The target is the addiction module antidote protein (HigA family) from Leptolyngbyaceae, possibly a single domain of it.

Target sequence: MTETRFNHLPLCDRPMPAAEVIKDMYMEDMSGAQLATAIDVSASTVSRMLNGKSALTPELAIKICAHIGGSPAVLMRIETEYRLAIAQLETDTSKIKPRELVTA

Starting nanobody, numbered sequentially along its chain: QVQLVETGGGLVQAGGSLRLSCVASGGTSSIARIGWFRQAPGKERDFVAGITWSSGIAYYQDSVKGRFTISRDNAKNTVYLQMNSLKPEDTAVYYCKARVLRGYSYSDSEAVWGRGTLVTVSS

Predicted starting complex, target first:
Amino acid sequence: MTETRFNHLPLCDRPMPAAEVIKDMYMEDMSGAQLATAIDVSASTVSRMLNGKSALTPELAIKICAHIGGSPAVLMRIETEYRLAIAQLETDTSKIKPRELVTA
Amino acid sequence: QVQLVETGGGLVQAGGSLRLSCVASGGTSSIARIGWFRQAPGKERDFVAGITWSSGIAYYQDSVKGRFTISRDNAKNTVYLQMNSLKPEDTAVYYCKARVLRGYSYSDSEAVWGRGTLVTVSS
């Protein structure tokens, strides 16, 4: 669903959720269920994040990186940029005016 | 139809440096990301470094962070891995991998691998 909102961009320019980076890092030979077991979270929690149904949270990023390595901060930067791109498509700012300086 | 060719491997003494190149061709506008993986003898293939296309954010395996730098040259469809302070445990065949989109969803994609380039680090 959310990927179709970027149809106006070339494929290589689309924002990417942190889930895609996580899939690289755990080498595609570990299932989402195995990851969930290893970090003691429900399989549903991991599956929803990996499939784009929920955002990566800081707590989940920390648990994932404790098991597979990498930086929670980097994962959160990637996720934040992705979520900001979605929000920019959905947030109307046309009625919000830049602050003006007060004149004497 | 995306094809990847790695170059730059070789023999180097510990503490030395190498720069690997991964040149992409064929349908490169469908590439979502490129990363580097390596396989040491008798080991499974392991992630090394990757870079996001839209924002250029690099991400690394812990053991290489601070020593390796991944970068991208958009004009040449090339991704580089600068490897500094090399150690004997970095000895492996290094592969680049592209995640190639077939449509607008990341779930409708495939992995394309290069043939690999051997890096040997002598003590």

All structures and outcomes here are computed predictions, with no measured affinity behind them.

## Round 1

Following A32I/Y104S/S105Y, the complex shows impaired predicted binding. In the binder's CDR3, Y104 lies against target N7, L11 and R14, whereas serine only grazes E3 and R14. Y105 reaches target T2 and T4, and I32 in CDR1 adds little. The lost aromatic surface may matter, but no replacement is isolated. The starting design remains the baseline.

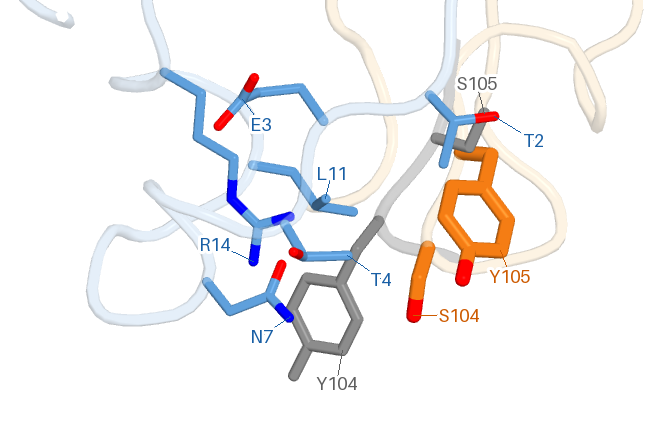
Y104S/S105Y near target T2, T4, N7 and R14, with old side chains gray, new ones orange and target residues blue. Dashes in these pictures mark polar contacts in a single prediction; the discussion ignores those that don't recur across predictions.

## Round 2

Applied to this binder, S30L/S55P/L101S is predicted to be detrimental. Proline at CDR2 position 55 still touches target E81 but cannot donate serine's hydrogen bond. L30 in CDR1 finds no steady partner, and S101 in CDR3 offers target L11 less nonpolar surface than leucine. The set is dropped.

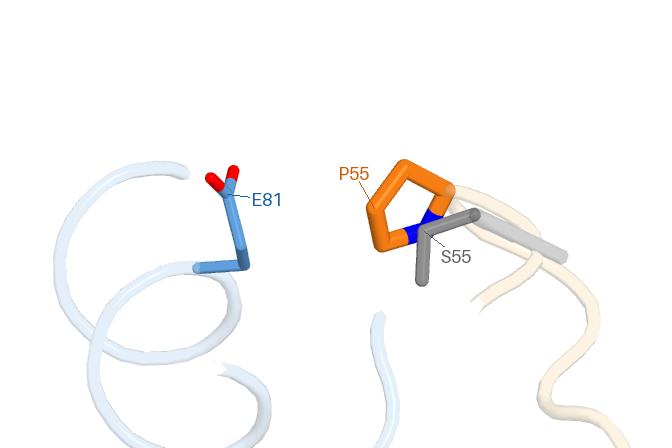
S55P beside target E81.

## Round 3

With A58G/Y59H, the modelled binder holds the target far less firmly. In CDR2, H59 touches target V21 and M25 but loses tyrosine's hydrogen bond to D24. A polar imidazole may suit these nonpolar neighbours poorly, and G58 may loosen the backbone. The baseline stands.

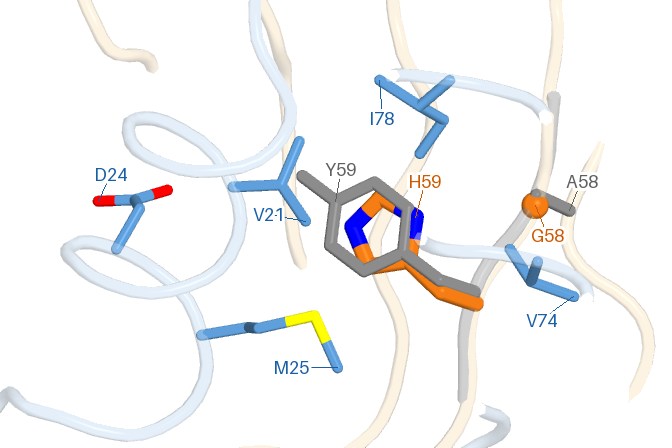
A58G/Y59H near target V21, D24, M25 and V74.

## Round 4

All told, the S54L/I57T/G103A variant is expected to bind more weakly and is set aside. In CDR2, I57 rests on target R77 and I78, while the smaller, polar threonine keeps only I78, a plausible cost. L54 stays against target D13, and A103 in CDR3 loses a faint contact with L11.

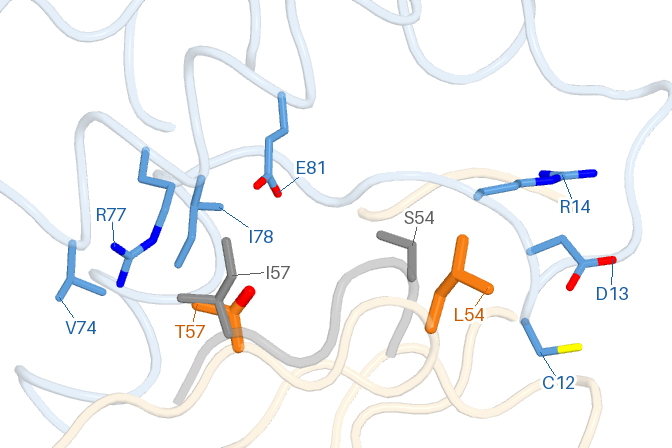
S54L/I57T near target D13, R77 and I78.

## Round 5

Following A32I/R33F/S105Y, predicted binding is essentially unchanged, and the baseline stays. In CDR1, R33 forms salt bridges with target E20 and D24; phenylalanine gives these up and lies against M16, D24 and M25. I32 also meets target M16, and Y105 meets M1 and E3. Nonpolar contact apparently can offset the lost charge pairs.

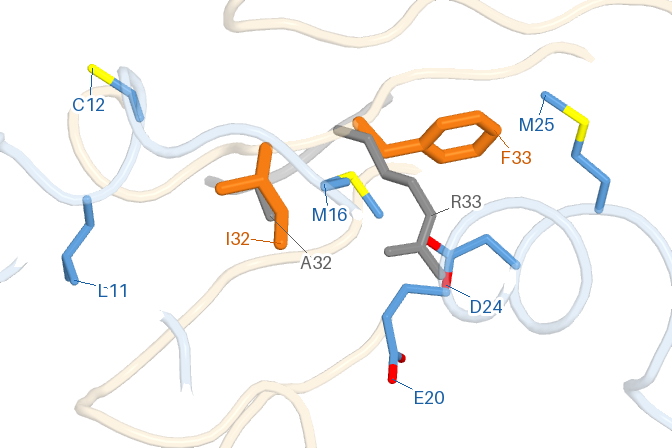
A32I/R33F near target M16, E20, D24 and M25.

## Round 6

Applied to the baseline, R33F/Y59L/Y104S is predicted to be beneficial. F33 covers target M16, V21 and M25, while L59 exchanges the hydrogen bond to D24 for a nonpolar site of V21, M25, V74 and I78. S104 pairs backbone to backbone with target E3, and binder R99 gains a salt bridge to D24.

A more continuous hydrophobic interface is a likely explanation, although the credit cannot be divided. All three replacements enter the new baseline.

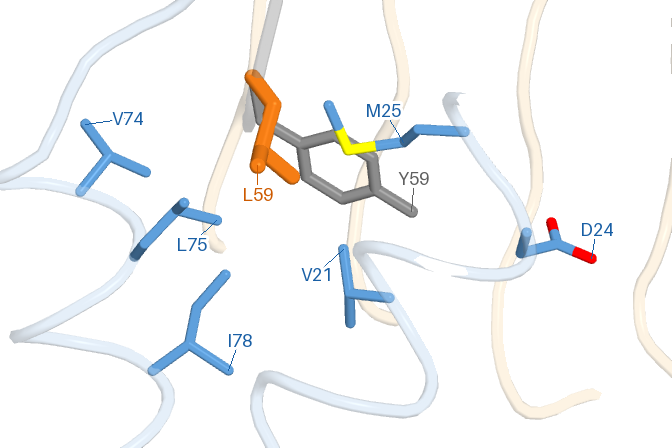
Y59L among target V21, M25, V74 and I78.

## Round 7

With I57L, the binder is predicted to hold the target less firmly. Leucine keeps target R77 and I78 but loses E81, and the hydrogen bond from binder S54 to the target R14 backbone disappears. Since the side chains are isomers, shape seems to matter here. I57 is retained.

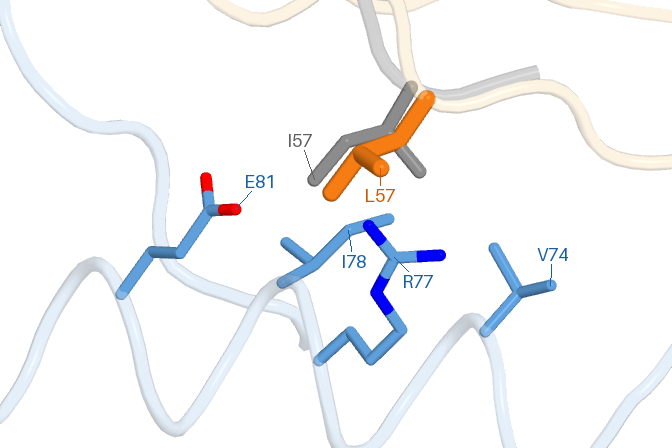
I57L beside target R77, I78 and E81.

## Round 8

The I31F/S54N/S55G variant binds more weakly in the model and is not kept. N54 shifts the backbone hydrogen bond from target R14 to D13, G55 leaves E81, and F31 in CDR1 only skims C12. Binder S29 and S104 also lose their backbone pairings with target C12 and E3, suggesting a wider disturbance.

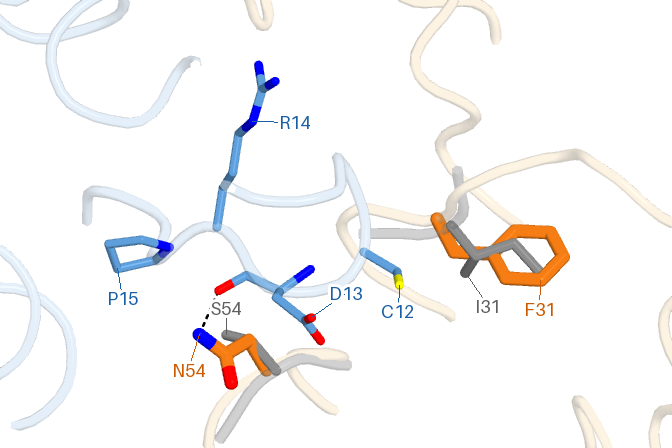
I31F/S54N near target C12, D13 and R14.

## Round 9

Following S30G/I57G/S105K, predicted binding is severely impaired. Glycine at 57 forfeits target R77, I78 and E81, probably leaving that helix surface uncovered. K105 loses serine's hydrogen bond to target T2, and G30 keeps only a trace of contact with L11. The baseline is unchanged.

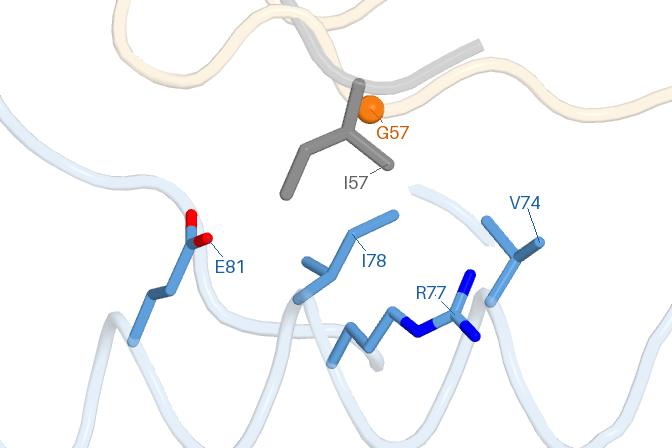
I57G near target R77, I78 and E81.

## Round 10

Applied together, S30G/A111S is predicted to benefit binding, and both are carried forward. G30 withdraws somewhat from target L11, S111 in CDR3 just brushes E28, and binder R99 gains a salt bridge to E20. Other contacts are lost, so the interface offers no clear explanation.

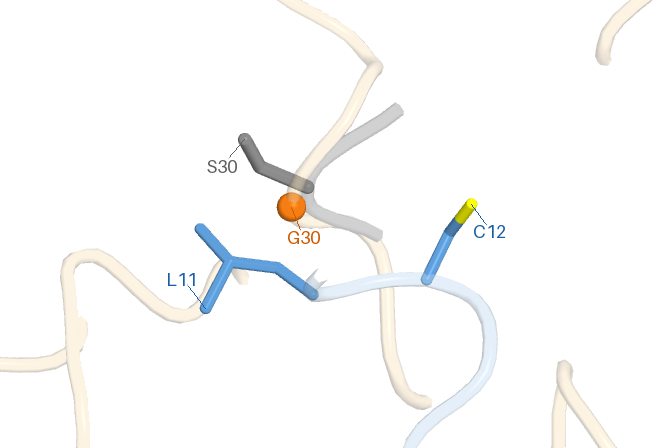
S30G near target L11 and C12.

## Round 11

With I57G alone, the modelled binder holds the target much less firmly. Contact with target R77 and I78 vanishes, as do hydrogen bonds from binder S54 and D62 to the target backbone. This replacement could by itself account for the drop in round 9, and isoleucine stays.

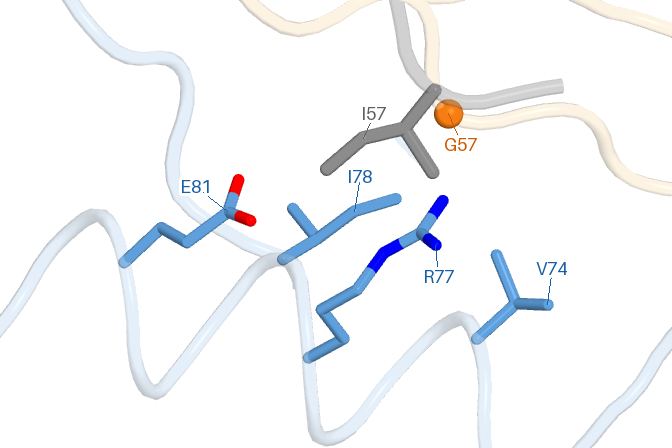
I57G beside target R77 and I78.

## Round 12

All told, the A32I variant is expected to bind no differently. Alanine already touches target M16 in this baseline, and the larger isoleucine finds no further partner. A32 is kept.

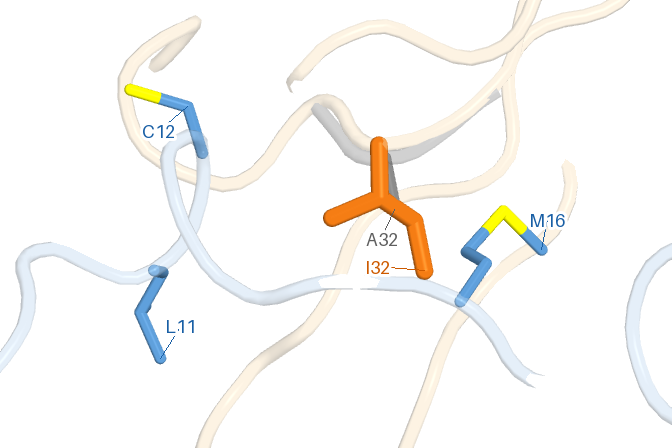
A32I beside target M16.

## Round 13

Following F33L/L101F/S105T, the complex shows impaired predicted binding. L33 keeps target M16, V21 and D24 and adds M25, F101 extends from L11 to M16, and T105 meets T2. Binder L59 loses target M25 and S54 loses its hydrogen bond to R14, but the contacts do not single out a cause. The baseline stands.

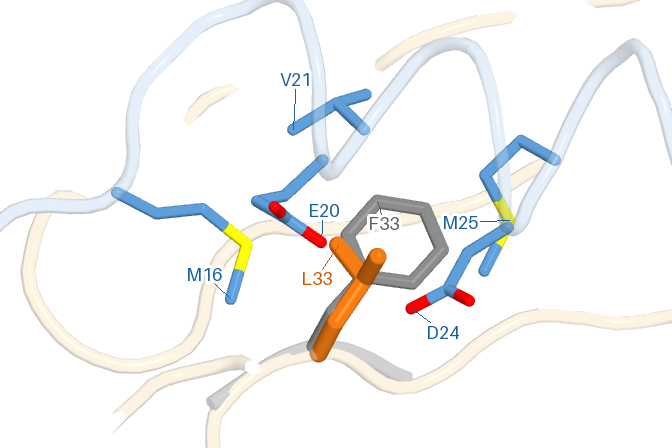
F33L near target M16, V21, D24 and M25.

## Round 14

Applied to this binder, A32T/F33W is predicted to be strongly detrimental and is discarded. W33 adds target M25 and a hydrogen bond to D24, while T32 loosens the contact with M16. The indole may be too bulky, or threonine too polar for this spot; added contacts need not mean a better fit.

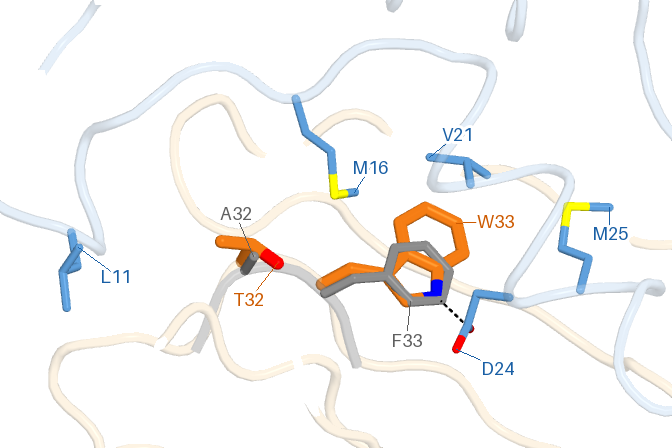
A32T/F33W near target M16, V21, D24 and M25.

## Round 15

With G30T/F33Y/S104H, the binder is expected to hold the target far less firmly. Y33 loses target V21, perhaps because its hydroxyl suits the nonpolar surface poorly. H104 hydrogen-bonds to target N7 and R14 but abandons E3 and T4, while T30 meets L11. None is adopted.

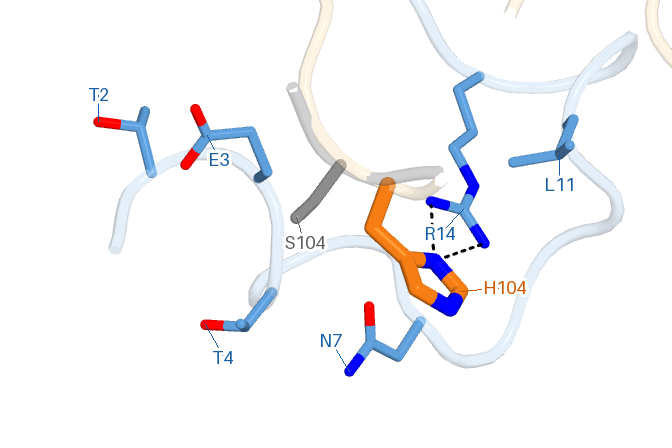
S104H near target E3, T4, N7 and R14.

## Round 16

The I57L/Y106L variant binds much more weakly in the model and is dropped. In CDR3, Y106 spans target M1, M16, P17 and E20 and hydrogen-bonds to the backbones of M1 and P15. Leucine touches only M1 and P17. L57 keeps target R77 and I78 but was unfavorable alone, so both replacements may contribute.

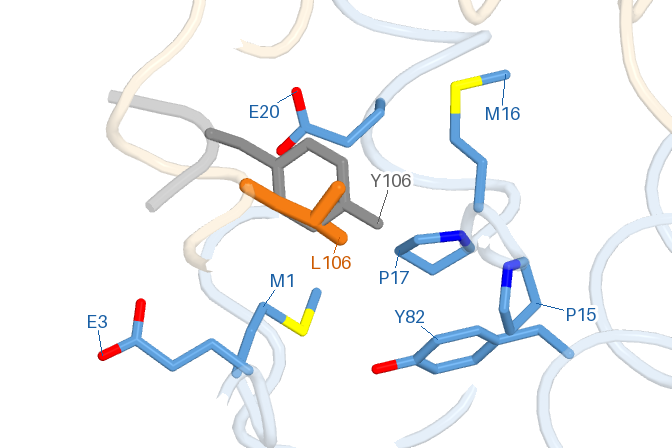
Y106L near target M1, P15, M16, P17 and E20.

## Round 17

Following Y106L/S107E, predicted binding is sharply impaired. L106 retains only target P17 and E20, without tyrosine's hydrogen bonds, and neighbouring E107 has no steady partner. The missing ring and hydroxyl again look costly, though the added charge may also count. The baseline stays.

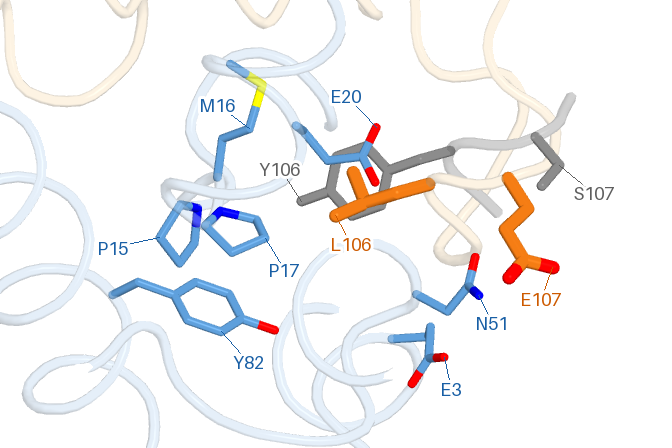
Y106L/S107E near target P15, M16, P17 and E20.

## Round 18

Applied alone, Y106V is predicted to be detrimental. Valine touches only target E20 and makes none of tyrosine's hydrogen bonds. As with leucine, an aliphatic side chain seems unable to span this site, and Y106 is retained.

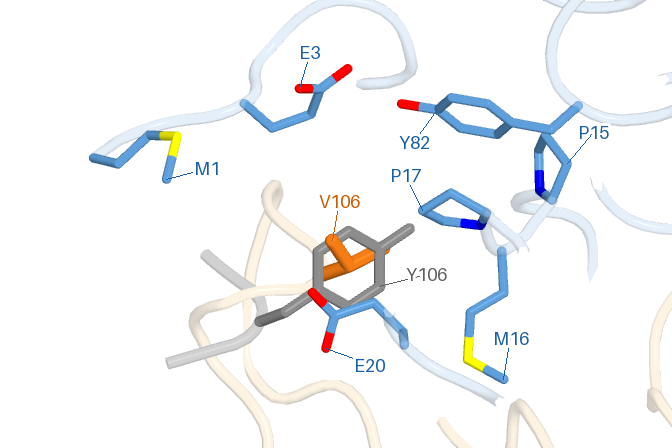
Y106V near target M1, P15, M16, P17 and E20.

## Round 19

With T52V, the binder is predicted to hold the target more firmly. In CDR2, threonine only grazes target V21 and I78, whereas valine settles against M16 and I78. Exchanging a hydroxyl for a methyl at nearly constant size probably suits this hydrophobic patch, even though binder Y106 loses its hydrogen bond to target P15. The replacement is kept.

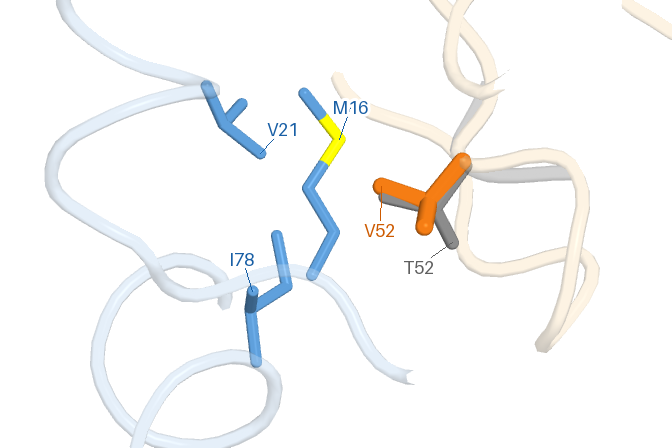
T52V near target M16, V21 and I78.

## The resulting design

The best design overall carries S30G/R33F/T52V/Y59L/Y104S/A111S. It has a confidently modelled interface and is predicted to bind far better than the start.

Final sequence: QVQLVETGGGLVQAGGSLRLSCVASGGTSGIAFIGWFRQAPGKERDFVAGIVWSSGIALYQDSVKGRFTISRDNAKNTVYLQMNSLKPEDTAVYYCKARVLRGSSYSDSESVWGRGTLVTVSS

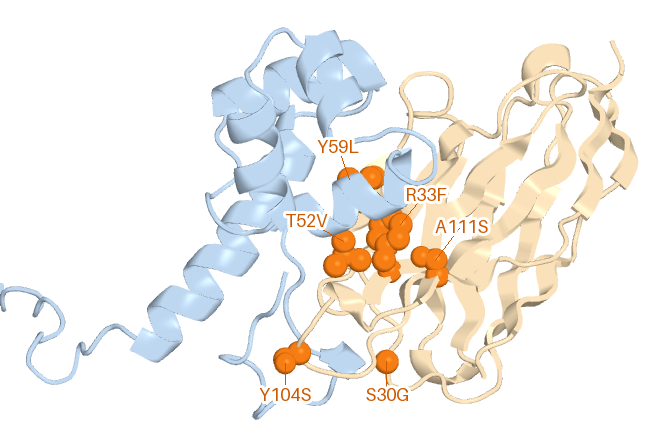
The whole final complex, with the target pale blue, the binder pale orange and side chains that differ from the start as orange spheres.

## What the target wants

The predictions favor nonpolar side chains of the right shape over target M16, V21, M25, V74 and I78. Binder V52 and I57 have direct support from single replacements, while F33 and L59 are supported as part of a group.

Around this core, they favor tyrosine at binder position 106, spanning target M1, M16, P17 and E20. Serines at 104 and 105 accompany hydrogen bonds to the target's N-terminus, and S29 and S54 bond to its backbone at C12 and R14. Binder K97 and R99 supply positive charge for target E20, D24 and E28.

The predictions disfavor shrinking or reshaping binder I57 and making position 106 aliphatic. Histidine at 59 and leucine, tyrosine or tryptophan at 33 also appear only in poorer variants, though always alongside other replacements. Extra bulk at 32 brings no predicted gain.